# Design review: a minibinder against a Lentisphaerota anti-anti-sigma factor

The binder covers a mostly helical surface on an anti-anti-sigma factor from Lentisphaerota. Leucine, isoleucine and alanine side chains give this surface a nonpolar patch, accompanied by serines, an arginine, a lysine and a loop phenylalanine.

Target sequence: MLLNISITSTGNEIRVKVAEQINFSNAAAFDQELLSVYGDTSKNIILDFTELDYISSAGLRSLIMCSKELAVNNKKLRCVLKKSSKIKNIFYLAGLYSVLNIEEI

Starting minibinder, 66 residues: SLRRFNVRAEFESSVGDYVVYVSPEDDPSREEKYELPQVHPAILRRLIDELDPDEDSKSFTVELDV

The structures and binding effects described here are predicted by a model, and none is an experimental result.

In the starting complex, the binder's first helix lays Leu44, Arg45, Ile48 and Asp49 against the target's helices. The binder's strands contribute Phe11, Asp17 and Tyr18, and its loops add Pro37 and Leu51. Each design is made from the best one so far, called the baseline, and is compared with it.

## Ile48 to Leu

Swapping Ile48 to Leu in the binder's first helix gives a design that ranks better. The isoleucine rests against the target's Leu60, Arg61 and Ile64. Leucine keeps Leu60 and Ile64, gives up Arg61, and reaches the target's Ser57 and Ala94. Elsewhere, binder Asp17 settles against target Ser57, while binder Tyr18 leaves target Phe24.

The two side chains are nonpolar and equal in size, so the gain probably comes from shape. Leucine branches farther from the backbone, which suits a helix and may fit this patch more closely. This design becomes the baseline.

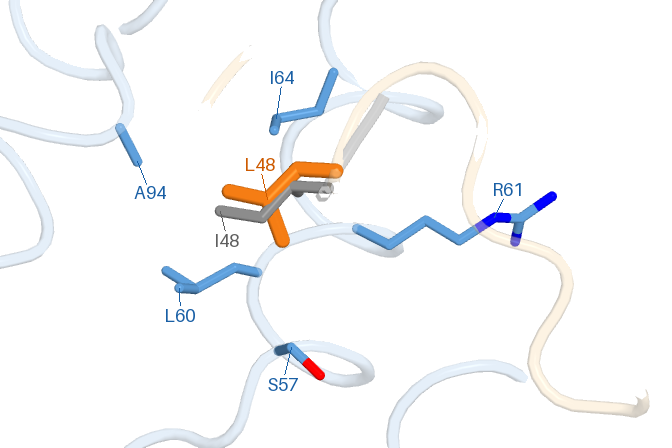
Ile48 to Leu, with the old side chain in gray, the new one in orange, and target residues Ser57, Leu60, Arg61, Ile64 and Ala94 in blue. Here and below, any dashes link polar atoms that lie close in one sampled model; a bond that most other predictions lack is treated as absent in the text.

## Leu48 to Asp

Leu48 to Asp is predicted to destabilize the complex severely. Leucine lies among the target's Ser57, Leu60, Ile64 and Ala94, whereas the aspartate design cannot be placed reliably on the target. Aspartate has a similar branching pattern but carries a charge, and shedding its water against mostly nonpolar neighbors is likely to be costly. Leu48 stays.

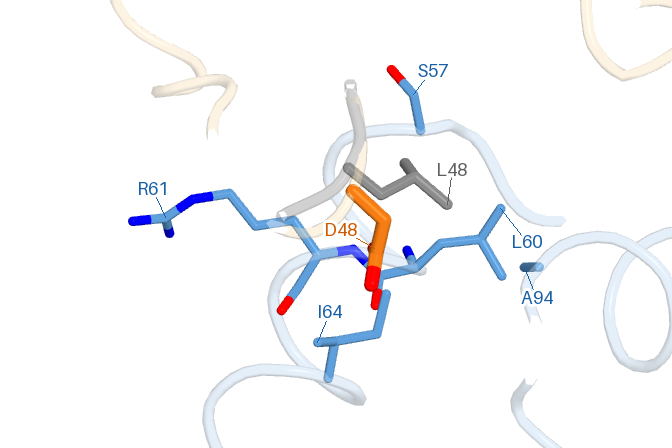
Leu48 to Asp, laid onto the baseline's pose beside target Ser57, Leu60, Arg61, Ile64 and Ala94.

## Ser13 to Pro and Leu36 to Pro

Two binder loop swaps, Ser13 to Pro and Leu36 to Pro, are together expected to help. Position 13 has no lasting contact with the target before or after. Leu36 only grazes target Ser57, and Pro36 brushes both Ser57 and Ile90.

Such light contacts do little to explain the gain. Proline restricts the backbone and might hold these loops in a useful shape, but neither swap can be credited separately. Both prolines join Leu48 in the baseline.

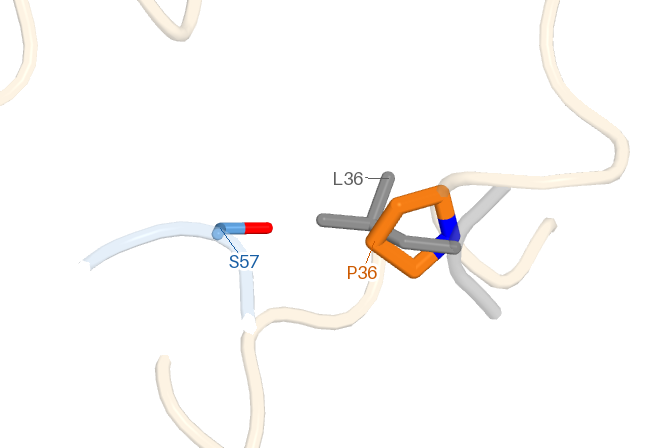
Leu36 to Pro, with target Ser57.

## Asp17 to His

With Asp17 to His in the binder's second strand, the design ranks far worse. The aspartate sits against target Ser56 and Ser57 and hydrogen bonds to both the backbone and the side chain of Ser57. With histidine, no dependable arrangement of the complex emerges.

A compact carboxylate is well suited to accepting hydrogen bonds from a backbone amide and a nearby hydroxyl. The bulkier histidine ring probably cannot reproduce that geometry, and the baseline keeps Asp17.

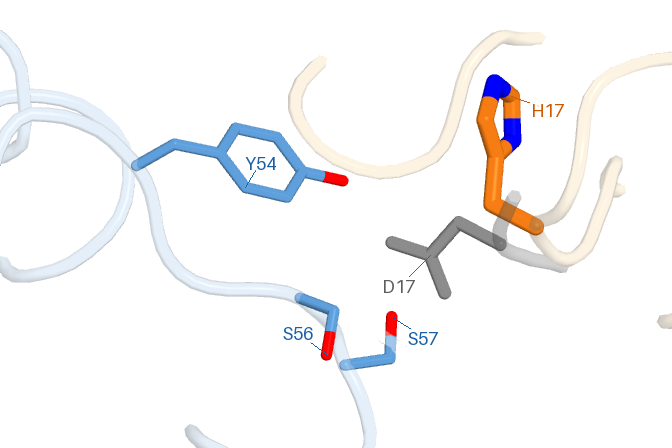
Asp17 to His, overlaid on the baseline's pose near target Tyr54, Ser56 and Ser57.

## Glu35 to Leu and Pro37 to Gly

The pairing of Glu35 to Leu with Pro37 to Gly is predicted to be very harmful. In this binder loop, Glu35 makes no persistent target contact, while Pro37 leans on target Ile90. After the swaps, the binder's position is uncertain.

Glycine removes the nonpolar ring and frees the backbone, and leucine replaces a charge with a greasy side chain. Either could contribute, and this design does not separate them. Neither is kept.

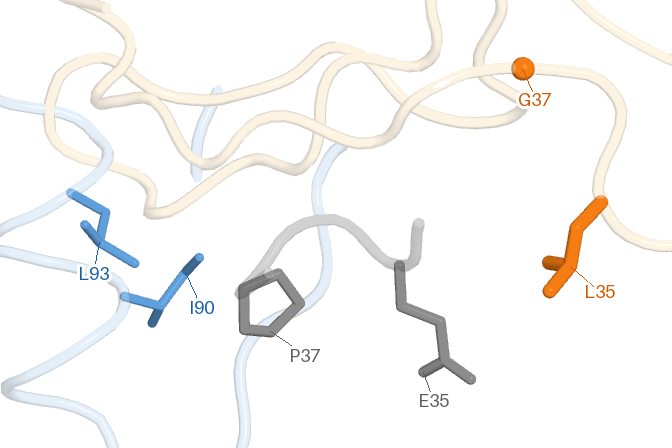
Glu35 to Leu and Pro37 to Gly, placed in the baseline's pose with target Ile90 and Leu93.

## Glu12 to Asp

Glu12 to Asp, in the binder's first strand, is expected to hurt badly. Glu12 has no stable contact with the target, yet the aspartate design has no convincing placement, so the contacts do not explain the result.

One possibility is that aspartate, generally less comfortable in a strand than glutamate, disturbs the segment that presents binder Phe11. The baseline retains Glu12.

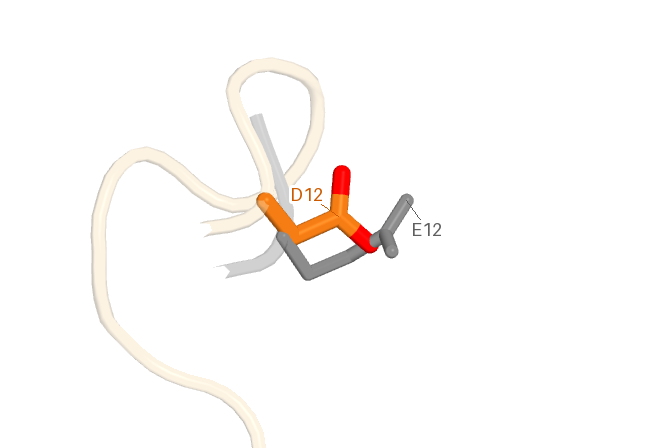
Glu12 to Asp, with no target residue close enough to be drawn.

## Leu44 to Phe and Leu48 to Glu

A design carrying Leu44 to Phe and Leu48 to Glu ranks far below the baseline. These leucines lie about a turn apart on the binder's first helix. Leu44 covers target Leu93 and Ala94, and Leu48 meets target Ser57, Leu60, Ile64 and Ala94. The altered binder finds no well-defined position.

Glutamate brings a charge to the nonpolar patch, as aspartate does at the same position, and phenylalanine may be too bulky for its space. The phenylalanine is not tried alone, so its own effect is unknown. Both leucines remain.

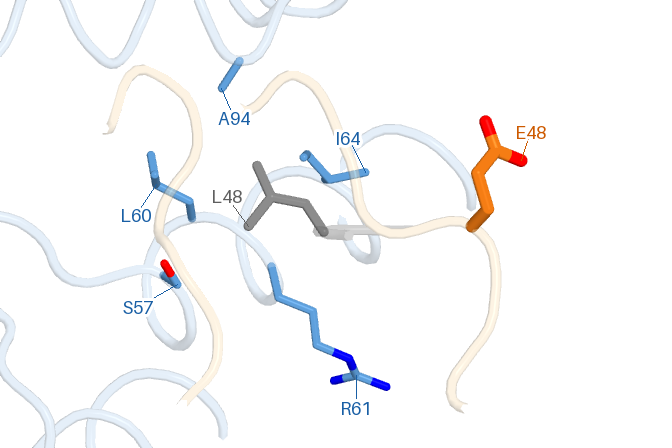
Leu48 to Glu, laid onto the baseline's pose among target Ser57, Leu60, Arg61, Ile64 and Ala94.

## Phe11 to Lys

A large destabilization is predicted for Phe11 to Lys. From the binder's first strand, Phe11 meets the target's loop residue Phe24, an aromatic pairing that can shield both rings from water. The lysine design yields no trustworthy complex.

A flexible, charged side chain is probably a poor substitute for the ring's broad nonpolar face. Phe11 is retained.

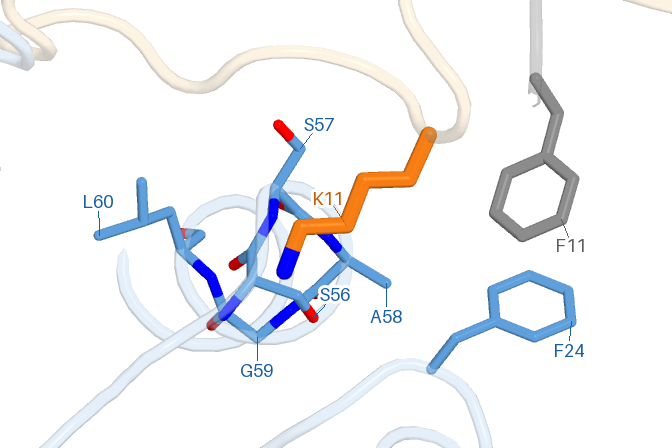
Phe11 to Lys, shown in the baseline's pose with target Phe24 and the stretch from Ser56 to Leu60.

## Gly16 to Arg and Asp49 to Ser

Made together, Gly16 to Arg and Asp49 to Ser are predicted to be strongly harmful. Gly16, in the binder's second strand, lightly touches target Phe24 and Tyr54. Asp49, on the binder's first helix, forms a salt bridge with target Lys68. The new design's placement is too uncertain to assign contacts.

Arginine may crowd a spot where glycine needs almost no room, and neutral serine cannot replace the charge pair. The loss could come from either site or both, and both swaps are dropped.

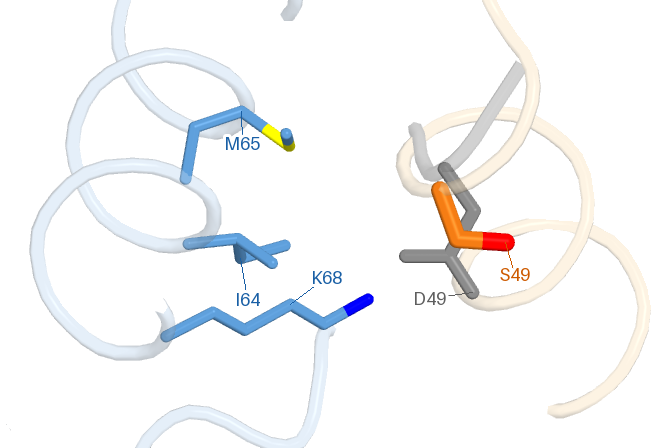
Asp49 to Ser, with target Ile64, Met65 and Lys68.

## Asp49 to Asn and Leu51 to Trp

Combining Asp49 to Asn with Leu51 to Trp makes the design rank much worse. In the baseline, binder Asp49 pairs with target Lys68. Binder Leu51 lies against target Ser57 and Arg61, and its backbone hydrogen bonds to that arginine. No reliable binding arrangement is found after the swaps.

Asparagine keeps roughly the shape of aspartate without its charge, while the large tryptophan could push its loop away from Arg61. These possible effects cannot be told apart here. The baseline is unchanged.

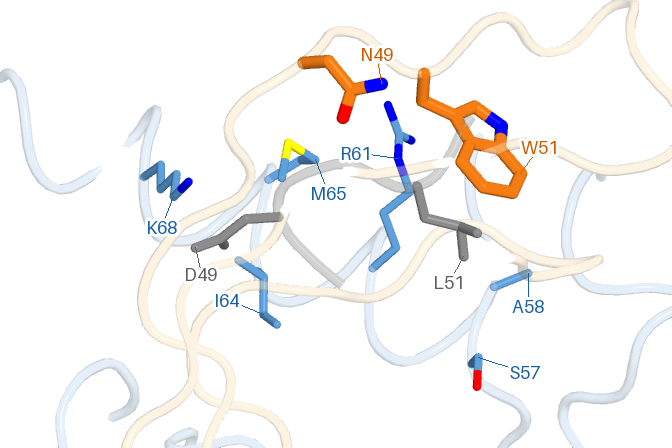
Asp49 to Asn and Leu51 to Trp, overlaid on the baseline's pose with target Ser57, Ala58, Arg61, Ile64, Met65 and Lys68.

## Pro37 to Gly and Pro53 to Gly

Pro37 to Gly and Pro53 to Gly are jointly expected to hurt a great deal. Both prolines sit in binder loops, with Pro37 against target Ile90 and Pro53 against target Arg61. With glycines in their place, the prediction does not settle on a position for the binder.

Each swap removes a contact surface and adds flexibility, which plausibly makes the bound shape harder to hold. Both prolines stay.

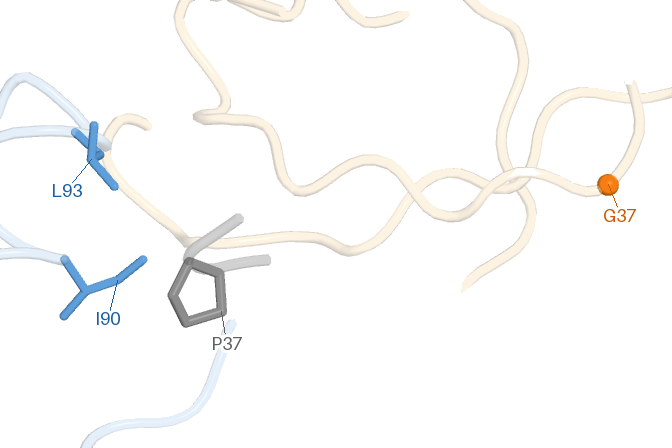
Pro37 to Gly from the paired glycine swaps, laid onto the baseline's pose near target Ile90 and Leu93.

## Pro37 to Gly

On its own, Pro37 to Gly ranks far worse than the baseline. The ring that rests on target Ile90 is gone, and again the binder cannot be positioned with confidence. Lost packing, a looser loop or both may be responsible.

This swap is enough to account for the poor showing of the two earlier designs that contain it, although that does not establish Glu35 to Leu or Pro53 to Gly as harmless. Pro37 is kept.

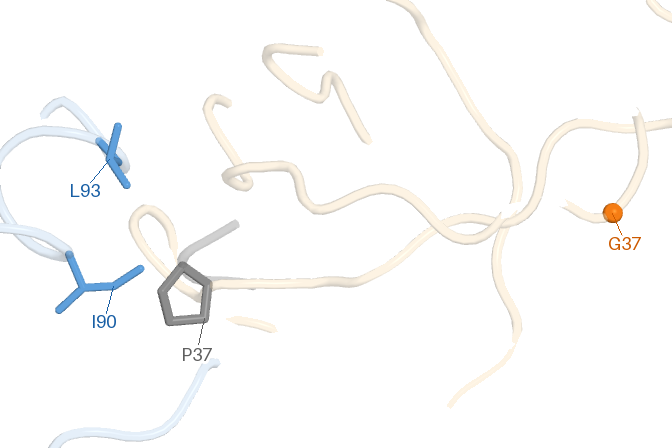
Pro37 to Gly alone, placed in the baseline's pose beside target Ile90 and Leu93.

## Asp49 to Glu

Lengthening Asp49 to Glu is predicted to destabilize the complex greatly. Like aspartate, glutamate forms a salt bridge with target Lys68, but nearby binder Leu51 loses its packing against target Arg61.

A negative charge is evidently not sufficient at this position. The longer side chain may require a small shift that unsettles the neighboring loop, though the contacts only partly explain so large a drop. Asp49 stays in the baseline.

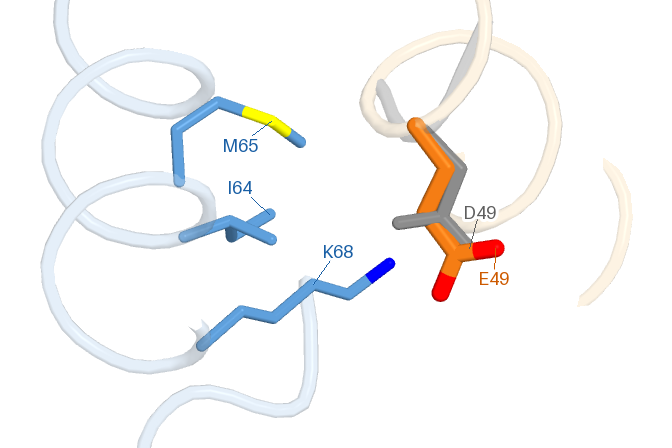
Asp49 to Glu, with target Ile64, Met65 and Lys68.

## Asp17 to Gln

The swap of Asp17 to Gln is predicted to be highly harmful. Aspartate fits against target Ser56 and Ser57 and hydrogen bonds to the latter, whereas the glutamine design has no clear docking position.

Glutamine can also make hydrogen bonds, but it is longer and neutral. Taken with the histidine result, this suggests that the site favors aspartate's short reach, its charge or both. The swap is not carried forward.

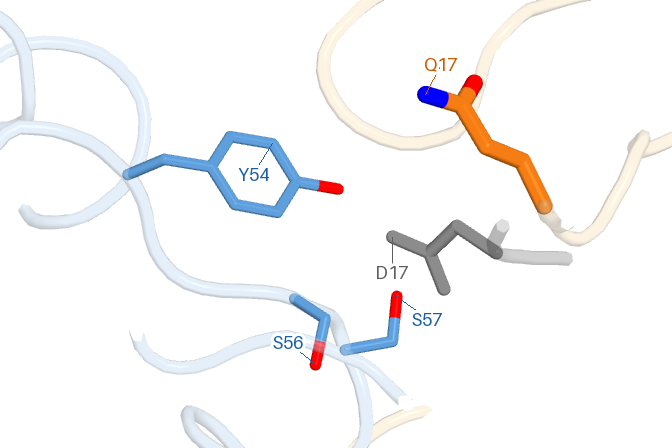
Asp17 to Gln, shown in the baseline's pose with target Tyr54, Ser56 and Ser57.

## Asp49 to Ala

Trimming Asp49 to Ala leaves the design ranking much worse. The salt bridge to target Lys68 disappears, and alanine makes only glancing contact with target Met65. Binder Asp17 also loses its packing against target Ser57.

Alanine lacks the charge, and glutamate carries it on a longer arm. Since both fare poorly, this position appears to need a carboxylate at the distance aspartate provides. The baseline keeps Asp49.

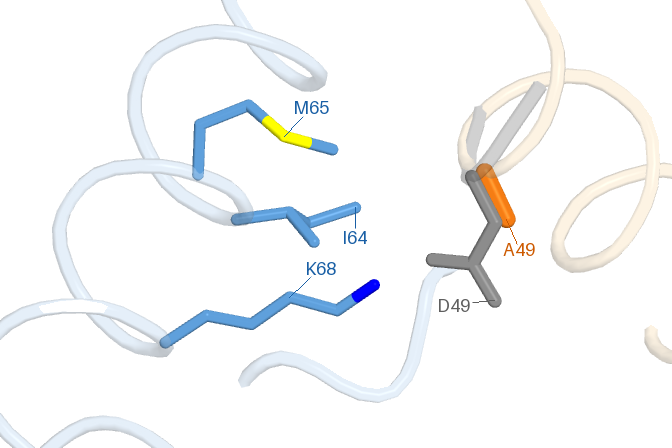
Asp49 to Ala, with target Ile64, Met65 and Lys68.

## Glu25 to Asp

Glu25 to Asp, in a binder loop, is predicted to be helpful. Neither side chain holds a steady contact with the target, so the interface offers no direct explanation.

Aspartate often suits turns and may favor the local loop shape. That would fit the opposite outcome of the same swap at strand position 12, but it remains an inference. Asp25 enters the baseline.

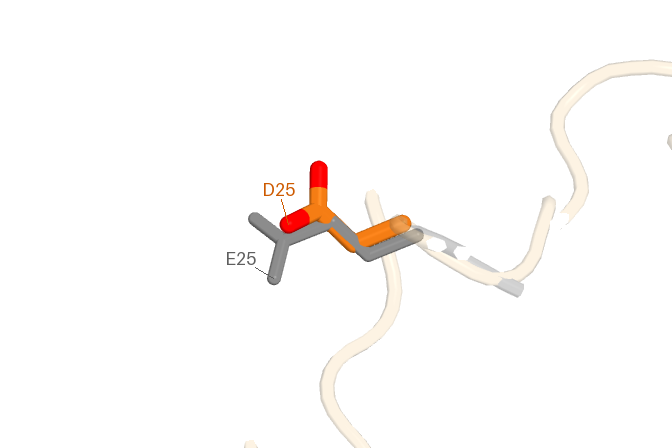
Glu25 to Asp, with no target residue near enough to be drawn.

## Ser13 to Pro, Glu25 to Asp, Leu36 to Pro and Ile48 to Leu together

The best design overall carries these four swaps. It ranks far better than the start, and its interface is predicted with confidence.

Final sequence: SLRRFNVRAEFEPSVGDYVVYVSPDDDPSREEKYEPPQVHPAILRRLLDELDPDEDSKSFTVELDV

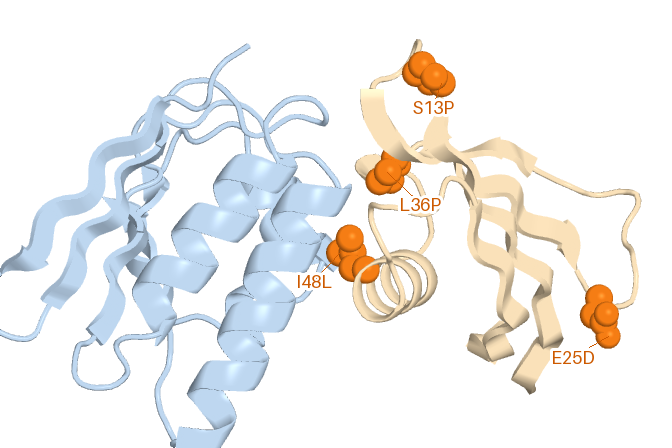
The whole final complex, with the target in pale blue, the binder in pale orange, and the side chains that differ from the start as orange spheres.

## What this target wants from a binder

The predictions favor a helix that presents nonpolar side chains to the target's Leu60, Ile64, Leu93 and Ala94. Leucine is the best residue tried at binder position 48, with Leu44 and Pro41 extending the contact toward target Leu93. Binder Arg45 hydrogen bonds to the backbone of target Tyr92 and Leu93, while binder Leu51 and Pro53 lie against target Arg61. Of these positions, only 48 is varied alone, so preferences at the others are less certain.

Around that patch, the predictions favor aspartate at binder position 17 for target Ser57 and at position 49 for target Lys68. They also favor an aromatic ring at binder position 11 against target Phe24, and proline at position 37 against target Ile90. Binder loops with little target contact offer further predicted gains, through the paired Pro13 and Pro36 and through Asp25.

The swaps to avoid, on this computed evidence, are an acid at position 48, lysine at 11, glycine at 37, and longer or neutral replacements for the aspartates at 17 and 49. Even exchanging one acid for the other deserves care, since it is expected to help at position 25 and to hurt badly at positions 12 and 49.